# Editing a minibinder against a putative NTP binding protein

The target is a putative NTP binding protein (contains STAS domain) from Chromatiaceae.

Target sequence: MAQLLELGDGRFRLEGELNLHTVANLARESRRLFPRRRDQATPEPALLELDLAGVTQARSAAVALMLDWLARANSRGSQLRIINWPESMVRIAKFSNLAELLEFPKSPGETGPAGA

Starting binder sequence: SDAFEEVVEAFEKYMDNPEFQEALKKVGSPEFLDDLSEERDDFTENPDGLEDFAEFVLEALKEYPNNLLVFAMLFKIFLAMAVD

All structures and effects on binding described here come from computational prediction, not from laboratory measurement.

## Valine in place of Ile77

Valine in place of the binder's Ile77 is predicted to impair binding greatly, and the starting design remains the running best. Ile77, in the binder's fifth helix, rests against target Ser60. Valine is only one carbon smaller and may leave a gap, but the mutant cannot be placed reliably on the target, so the cause is uncertain.

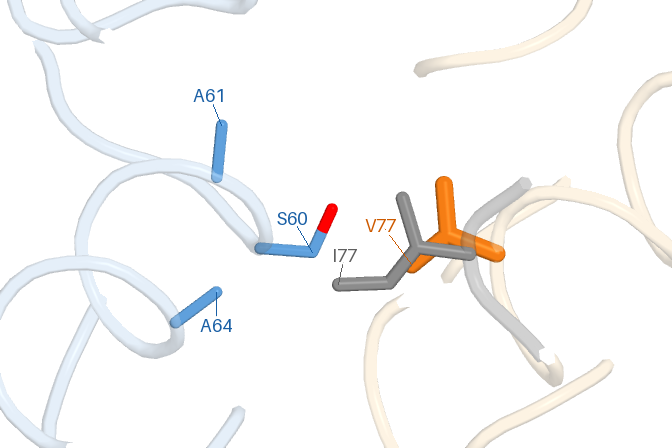
Valine (orange) in place of binder Ile77 (gray), with target Ser60, Ala61 and Ala64 (blue). Dashes in these pictures mark polar contacts in a single prediction; the text goes by what most predictions agree on, which may be fewer bonds.

## Histidine in place of Phe43, tyrosine in place of Asp48

With histidine in place of Phe43 and tyrosine in place of Asp48, the binder ranks far worse, and both edits are dropped. Phe43 lies in a loop against target Leu20, while Asp48 only grazes target His21. A more polar ring may suit leucine poorly, but no dependable complex emerges and either edit could be responsible.

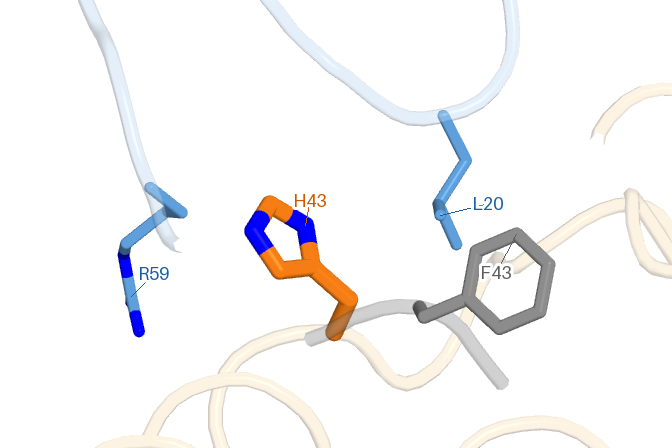
Histidine in place of binder Phe43, overlaid on the earlier design's pose, with target Leu20 and Arg59.

## Arginine in place of Glu59

Arginine in place of the binder's Glu59 improves predicted binding, and this mutant becomes the running best. The glutamate, in the fourth helix, hardly reaches target Arg72. The arginine brings positive charge near target Arg31 and Arg72, which would ordinarily be unfavorable, so the contacts do not explain the gain.

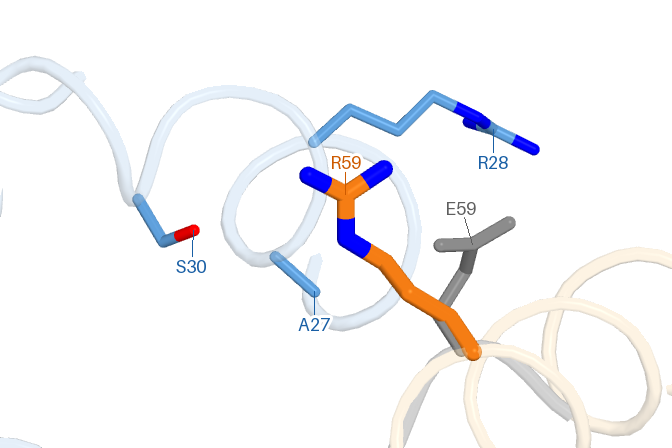
Arginine in place of binder Glu59, with target Ala27, Arg28 and Ser30.

## Glutamate in place of Asp35, phenylalanine in place of Met73

Computed binding goes up with glutamate in place of Asp35 and phenylalanine in place of Met73, and both edits join the running best. In the binder's third helix, the longer Glu35 keeps the salt bridge to target Arg91 and also lies against target Ile92 and Phe95.

In the fifth helix, Phe73 retains methionine's contacts with target Val63, Ala64 and Leu98 and extends to Ser60, Leu67, Ile92 and Ser96. A broad ring plausibly fills this largely hydrophobic pocket more completely. Nearby, binder Glu38 gains a salt bridge to target Arg59. Neither edit can be credited separately.

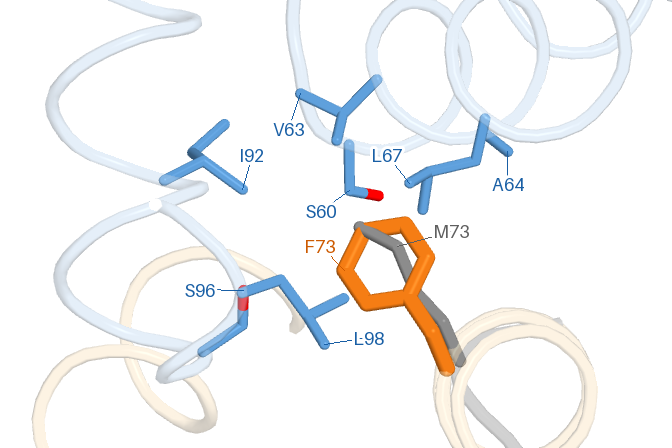
Phenylalanine in place of binder Met73, with target Ser60, Val63, Ala64, Leu67, Ile92, Ser96 and Leu98.

## Arginine in place of Glu35

The mutant with arginine in place of binder Glu35 ranks worse and is set aside. The arginine still touches target Ile92 and forms a hydrogen bond to the backbone of target Ala58. However, it gives up the Arg91 salt bridge and the Phe95 contact, and it sits near the target's Arg59 and Arg91. Exchanging attraction for repulsion is the likely cost.

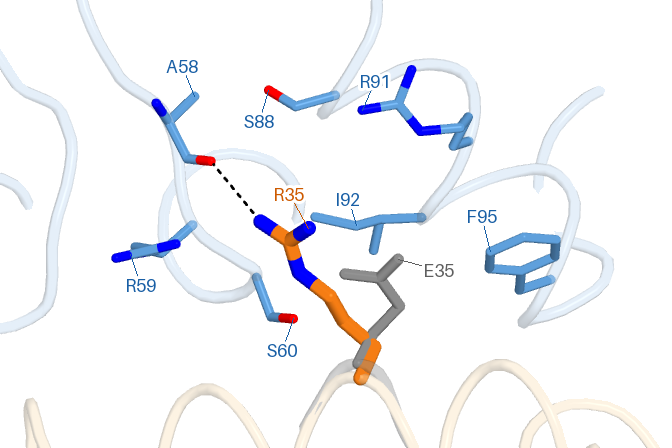
Arginine in place of binder Glu35, with target residues including Ala58, Arg59, Arg91 and Ile92.

## Valine in place of Phe56

Predicted binding is sharply reduced by valine in place of Phe56, so the phenylalanine stays. From the binder's fourth helix, its ring spans target Ala27, Ala64, Leu65 and Asp68, linking two target helices. Valine reaches only target Val23 and Ala24, and binder Glu35 also loses its bridge to target Arg91. Hydrophobic character seems insufficient here without the size to span the gap.

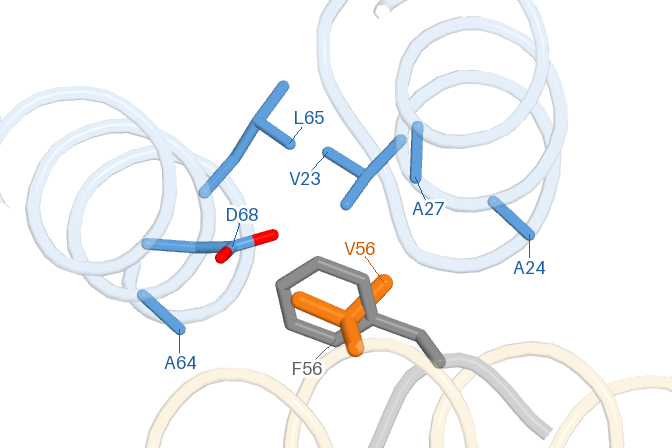
Valine in place of binder Phe56, with target Val23, Ala24, Ala27, Ala64, Leu65 and Asp68.

## Tryptophan in place of Glu35, methionine in place of Asp52

Tryptophan in place of Glu35, together with methionine in place of Asp52, ranks far worse, and neither edit is kept. Trp35 lies against target Arg91, Ile92 and Phe95 but cannot form a salt bridge. Met52, in the fourth helix, touches target Val23 and Ala24 but loses aspartate's hydrogen bond to target His21. The added nonpolar surface apparently fails to repay the lost polar interactions.

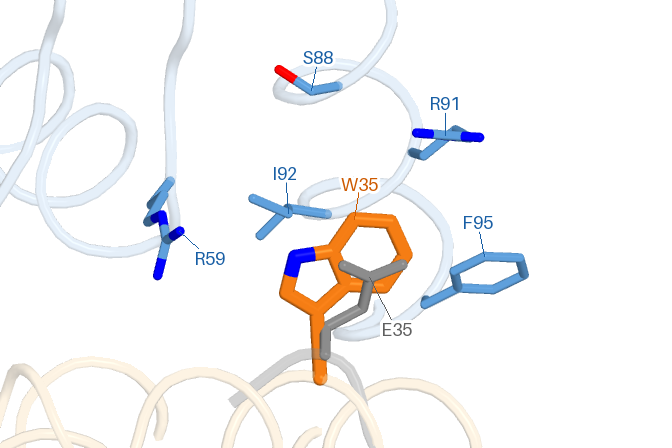
Tryptophan in place of binder Glu35, with target Arg59, Ser88, Arg91, Ile92 and Phe95.

## Glutamate in place of Arg59

Glutamate in place of the binder's Arg59 leaves predicted binding essentially unchanged, and the running best keeps arginine. The reversal removes a like charge near target Arg72, but the glutamate only brushes that residue. The earlier advantage of arginine is thus not evident in this background, which argues against a firm charge preference here.

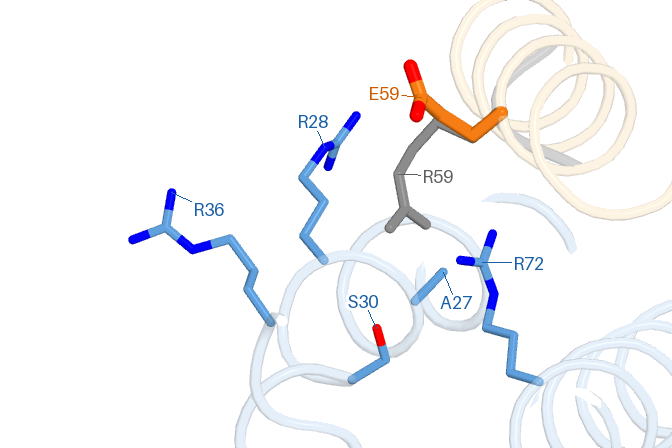
Glutamate in place of binder Arg59, with target Ala27, Arg28, Ser30, Arg36 and Arg72.

## Threonine in place of Ser29, tyrosine in place of Leu36

Computed binding goes down steeply with threonine in place of Ser29 and tyrosine in place of Leu36, and both are discarded. Ser29, in a binder loop, hydrogen bonds to the backbone of target Phe95 through its own backbone and side chain. Leu36 scarcely meets target Ser60. Either a branched residue in the loop or a bulky ring could crowd the interface, but the mutant's position is too uncertain to tell.

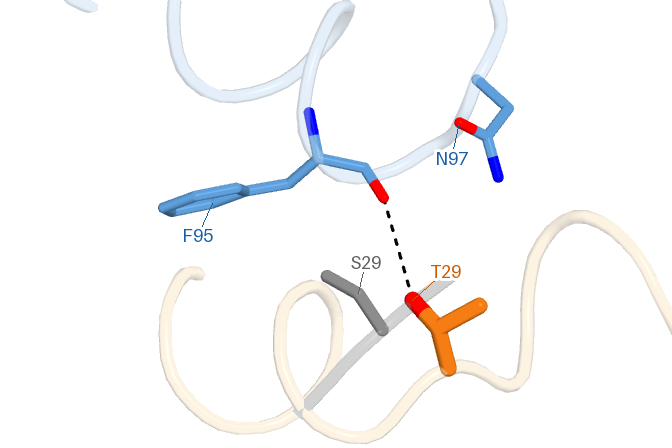
Threonine in place of binder Ser29, with target Phe95 and Asn97.

## Tryptophan in place of Glu35

On its own, tryptophan in place of binder Glu35 is predicted to impair binding, so glutamate stays. The ring contacts target Ser88, Ile92 and Phe95, but the Arg91 salt bridge is gone. Since arginine and tryptophan both rank below glutamate, negative charge probably matters here. The drop is smaller than when Met52 accompanies the tryptophan, suggesting that replacing Asp52 adds a cost in that pairing.

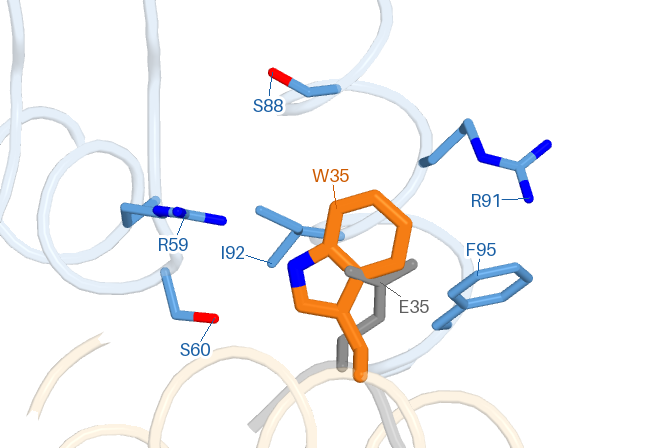
Tryptophan in place of binder Glu35, with target residues including Ser88, Arg91, Ile92 and Phe95.

## Glutamine in place of Glu39, valine in place of Phe73

Combining glutamine in place of Glu39 with valine in place of Phe73 is predicted to impair binding severely, and the running best stands. Glu39, in the binder's third helix, hydrogen bonds to the side chain of target Ser60 and the backbone of Ser60 and Ala61. An acid suits such a site at the start of a helix, and neutral glutamine may serve less well. Valine would probably underfill the Phe73 pocket. No trustworthy arrangement is found, and the two effects cannot be separated.

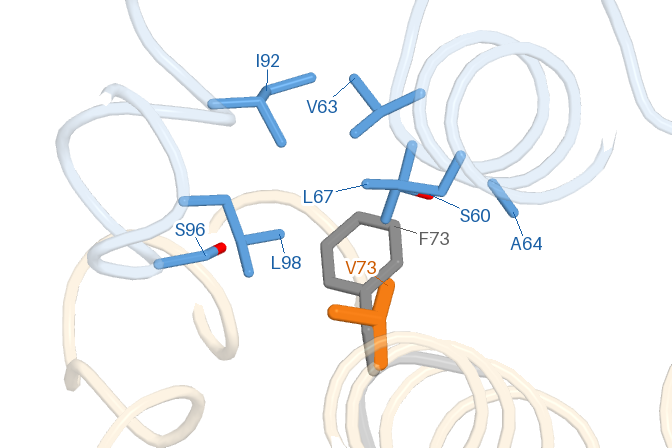
Valine in place of binder Phe73, with target residues including Val63, Leu67, Ile92 and Leu98.

## Proline in place of Phe32

Proline in place of binder Phe32 ranks far worse and is not carried forward. The phenylalanine lies against target Ile92, Phe95 and Ser96, whereas proline makes no lasting contact. Binder Ser29 and Glu31 also lose interactions with target Phe95. Proline lacks a backbone amide hydrogen, so it may distort the third helix as well as removing the aromatic ring.

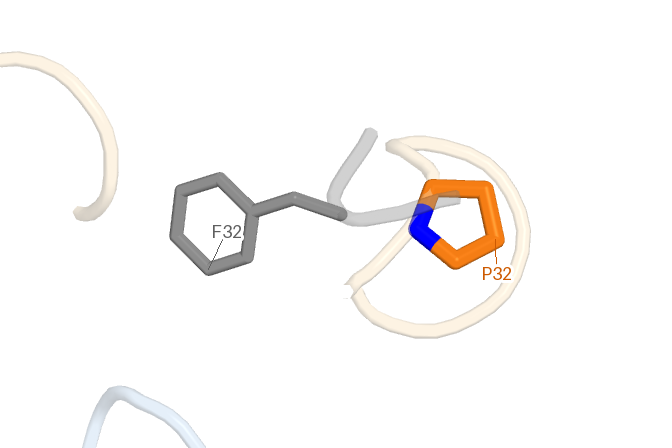
Proline in place of binder Phe32, with the old binder overlaid on the new pose and no target residue near enough to draw.

## Aspartate in place of Asn46, tyrosine in place of Phe73

Predicted binding is about the same with aspartate in place of Asn46 and tyrosine in place of Phe73, and neither edit is adopted. In a binder loop, Asp46 turns a marginal contact with target His21 into a hydrogen bond. Tyr73 keeps most of the pocket contacts and hydrogen bonds to the backbone of target Ser60, but loses target Ile92. The pocket appears to accept either ring, although opposing effects of the two edits could cancel.

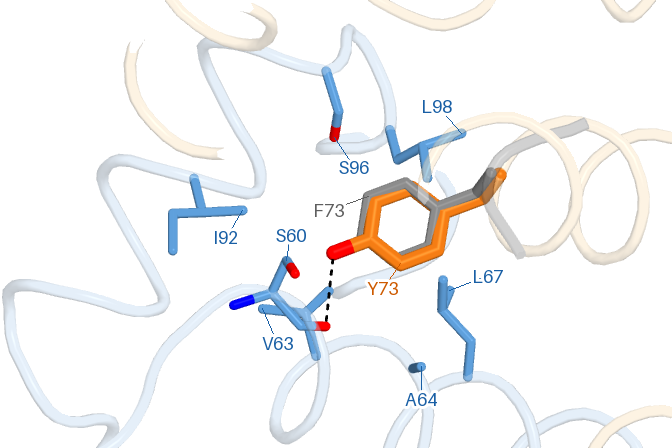
Tyrosine in place of binder Phe73, with target Ser60, Val63, Ala64, Leu67, Ile92, Ser96 and Leu98.

## Tyrosine in place of Phe32

Tyrosine in place of binder Phe32 ranks about level with the running best, which keeps phenylalanine. The ring still meets target Ile92, Phe95 and Ser96, and its hydroxyl adds a hydrogen bond to target Ser60. Binder Glu38, meanwhile, loses its salt bridge to target Arg59. Taken with the proline mutant, this suggests that an aromatic ring on an intact helix matters more than the extra bond.

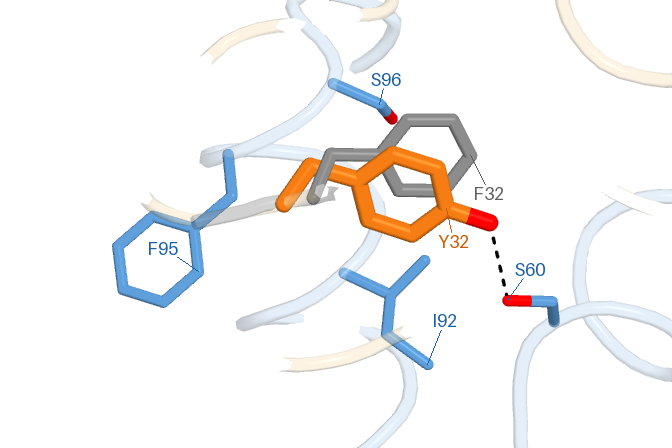
Tyrosine in place of binder Phe32, with target Ser60, Ile92, Phe95 and Ser96.

## Lysine in place of Phe43, isoleucine in place of Phe53

Lysine in place of Phe43 and isoleucine in place of Phe53 together reduce predicted binding greatly, so both rings stay. Phe43 covers target Leu20 and His21, while lysine finds no stable partner. In the fourth helix, Ile53 keeps phenylalanine's contact with target Leu20 but no longer reaches Ala64. Poorer burial of this nonpolar patch is a plausible cause, though Phe43 is never changed alone.

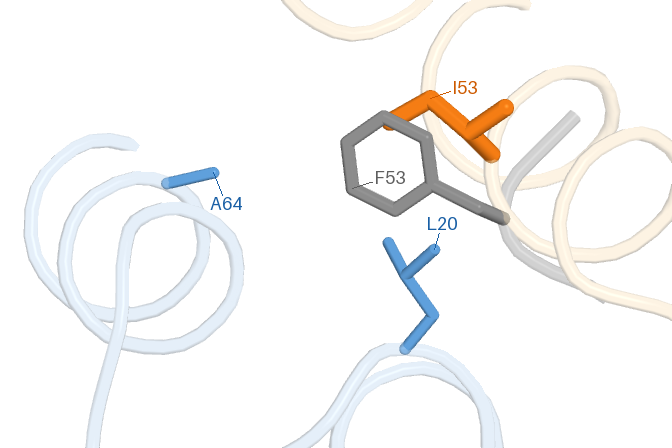
Isoleucine in place of binder Phe53, with target Leu20 and Ala64.

## Tyrosine in place of Leu74

Tyrosine in place of binder Leu74 is predicted to improve binding, and the mutant becomes the running best. The leucine, in the fifth helix, contacts only target Ala64. Tyrosine keeps that contact, extends to target Leu67 and hydrogen bonds to the backbone of target Ala64 and Asp68. The gain probably comes from a ring that covers more of the target helix while its hydroxyl finds polar partners.

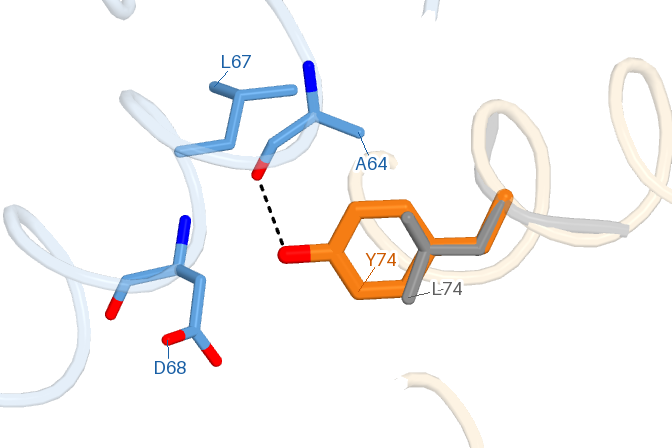
Tyrosine in place of binder Leu74, with target Ala64, Leu67 and Asp68.

## Serine in place of Tyr64

With serine in place of binder Tyr64, computed binding is essentially unchanged, and the running best retains tyrosine. Both loop residues hydrogen bond to target Asp68. The ring's packing against target Asp68 and Ala71 disappears, but binder Pro65 now meets Ala71. The ring therefore seems dispensable, perhaps because its neighbor compensates.

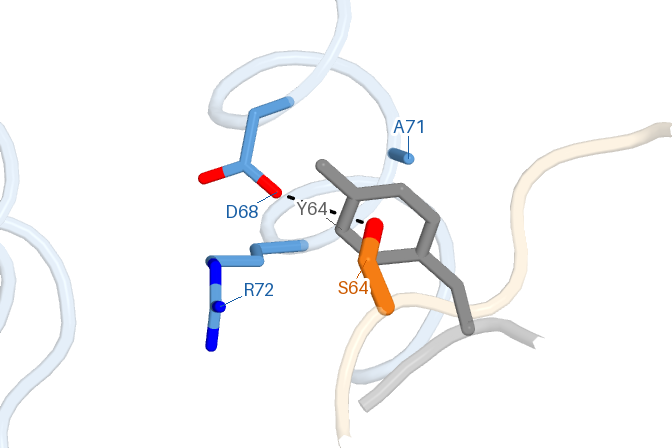
Serine in place of binder Tyr64, with target Asp68, Ala71 and Arg72.

## What this target wants from a binder

The best design overall carries glutamate in place of Asp35, arginine in place of Glu59, phenylalanine in place of Met73 and tyrosine in place of Leu74. It ranks far better than the start, and its interface is predicted with confidence.

Final binder sequence: SDAFEEVVEAFEKYMDNPEFQEALKKVGSPEFLDELSEERDDFTENPDGLEDFAEFVLRALKEYPNNLLVFAFYFKIFLAMAVD

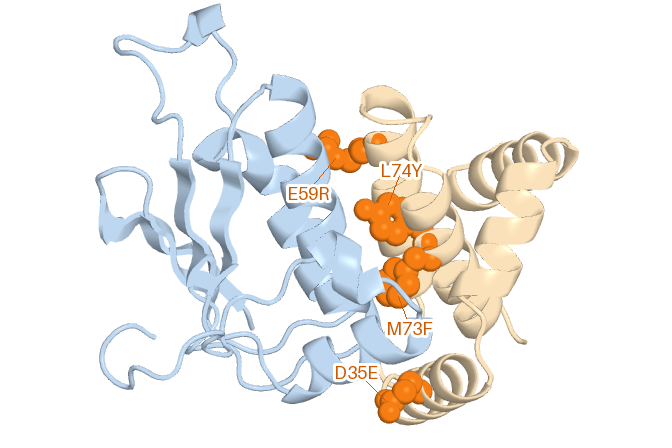
The final complex, with the target pale blue, the binder pale orange and side chains that differ from the start as orange spheres.

The predictions favor large nonpolar side chains across the target's helices. Binder Phe56 spans target Ala27 and Leu65, phenylalanine or tyrosine at binder position 32 covers target Ile92 and Phe95, and binder Ile77 meets target Ser60. Binder Tyr74 combines packing with hydrogen bonds to the target backbone. Paired edits also support an aromatic residue at binder position 73, in the pocket lined by target Val63, Leu67 and Leu98, and keeping binder Phe43 and Phe53 over target Leu20.

Around this core, the predictions favor acids with specific partners, most clearly binder Glu35 opposite target Arg91. Evidence is less direct for binder Glu39 at target Ser60 and Ala61, for binder Asp52 at target His21, and for keeping binder Ser29 beside target Phe95. Binder positions 59 and 64 appear more tolerant.

The predictions disfavor shrinking binder Phe56 or Ile77 to valine, placing proline at binder position 32, and trading the Glu35 salt bridge for positive charge or hydrophobic bulk.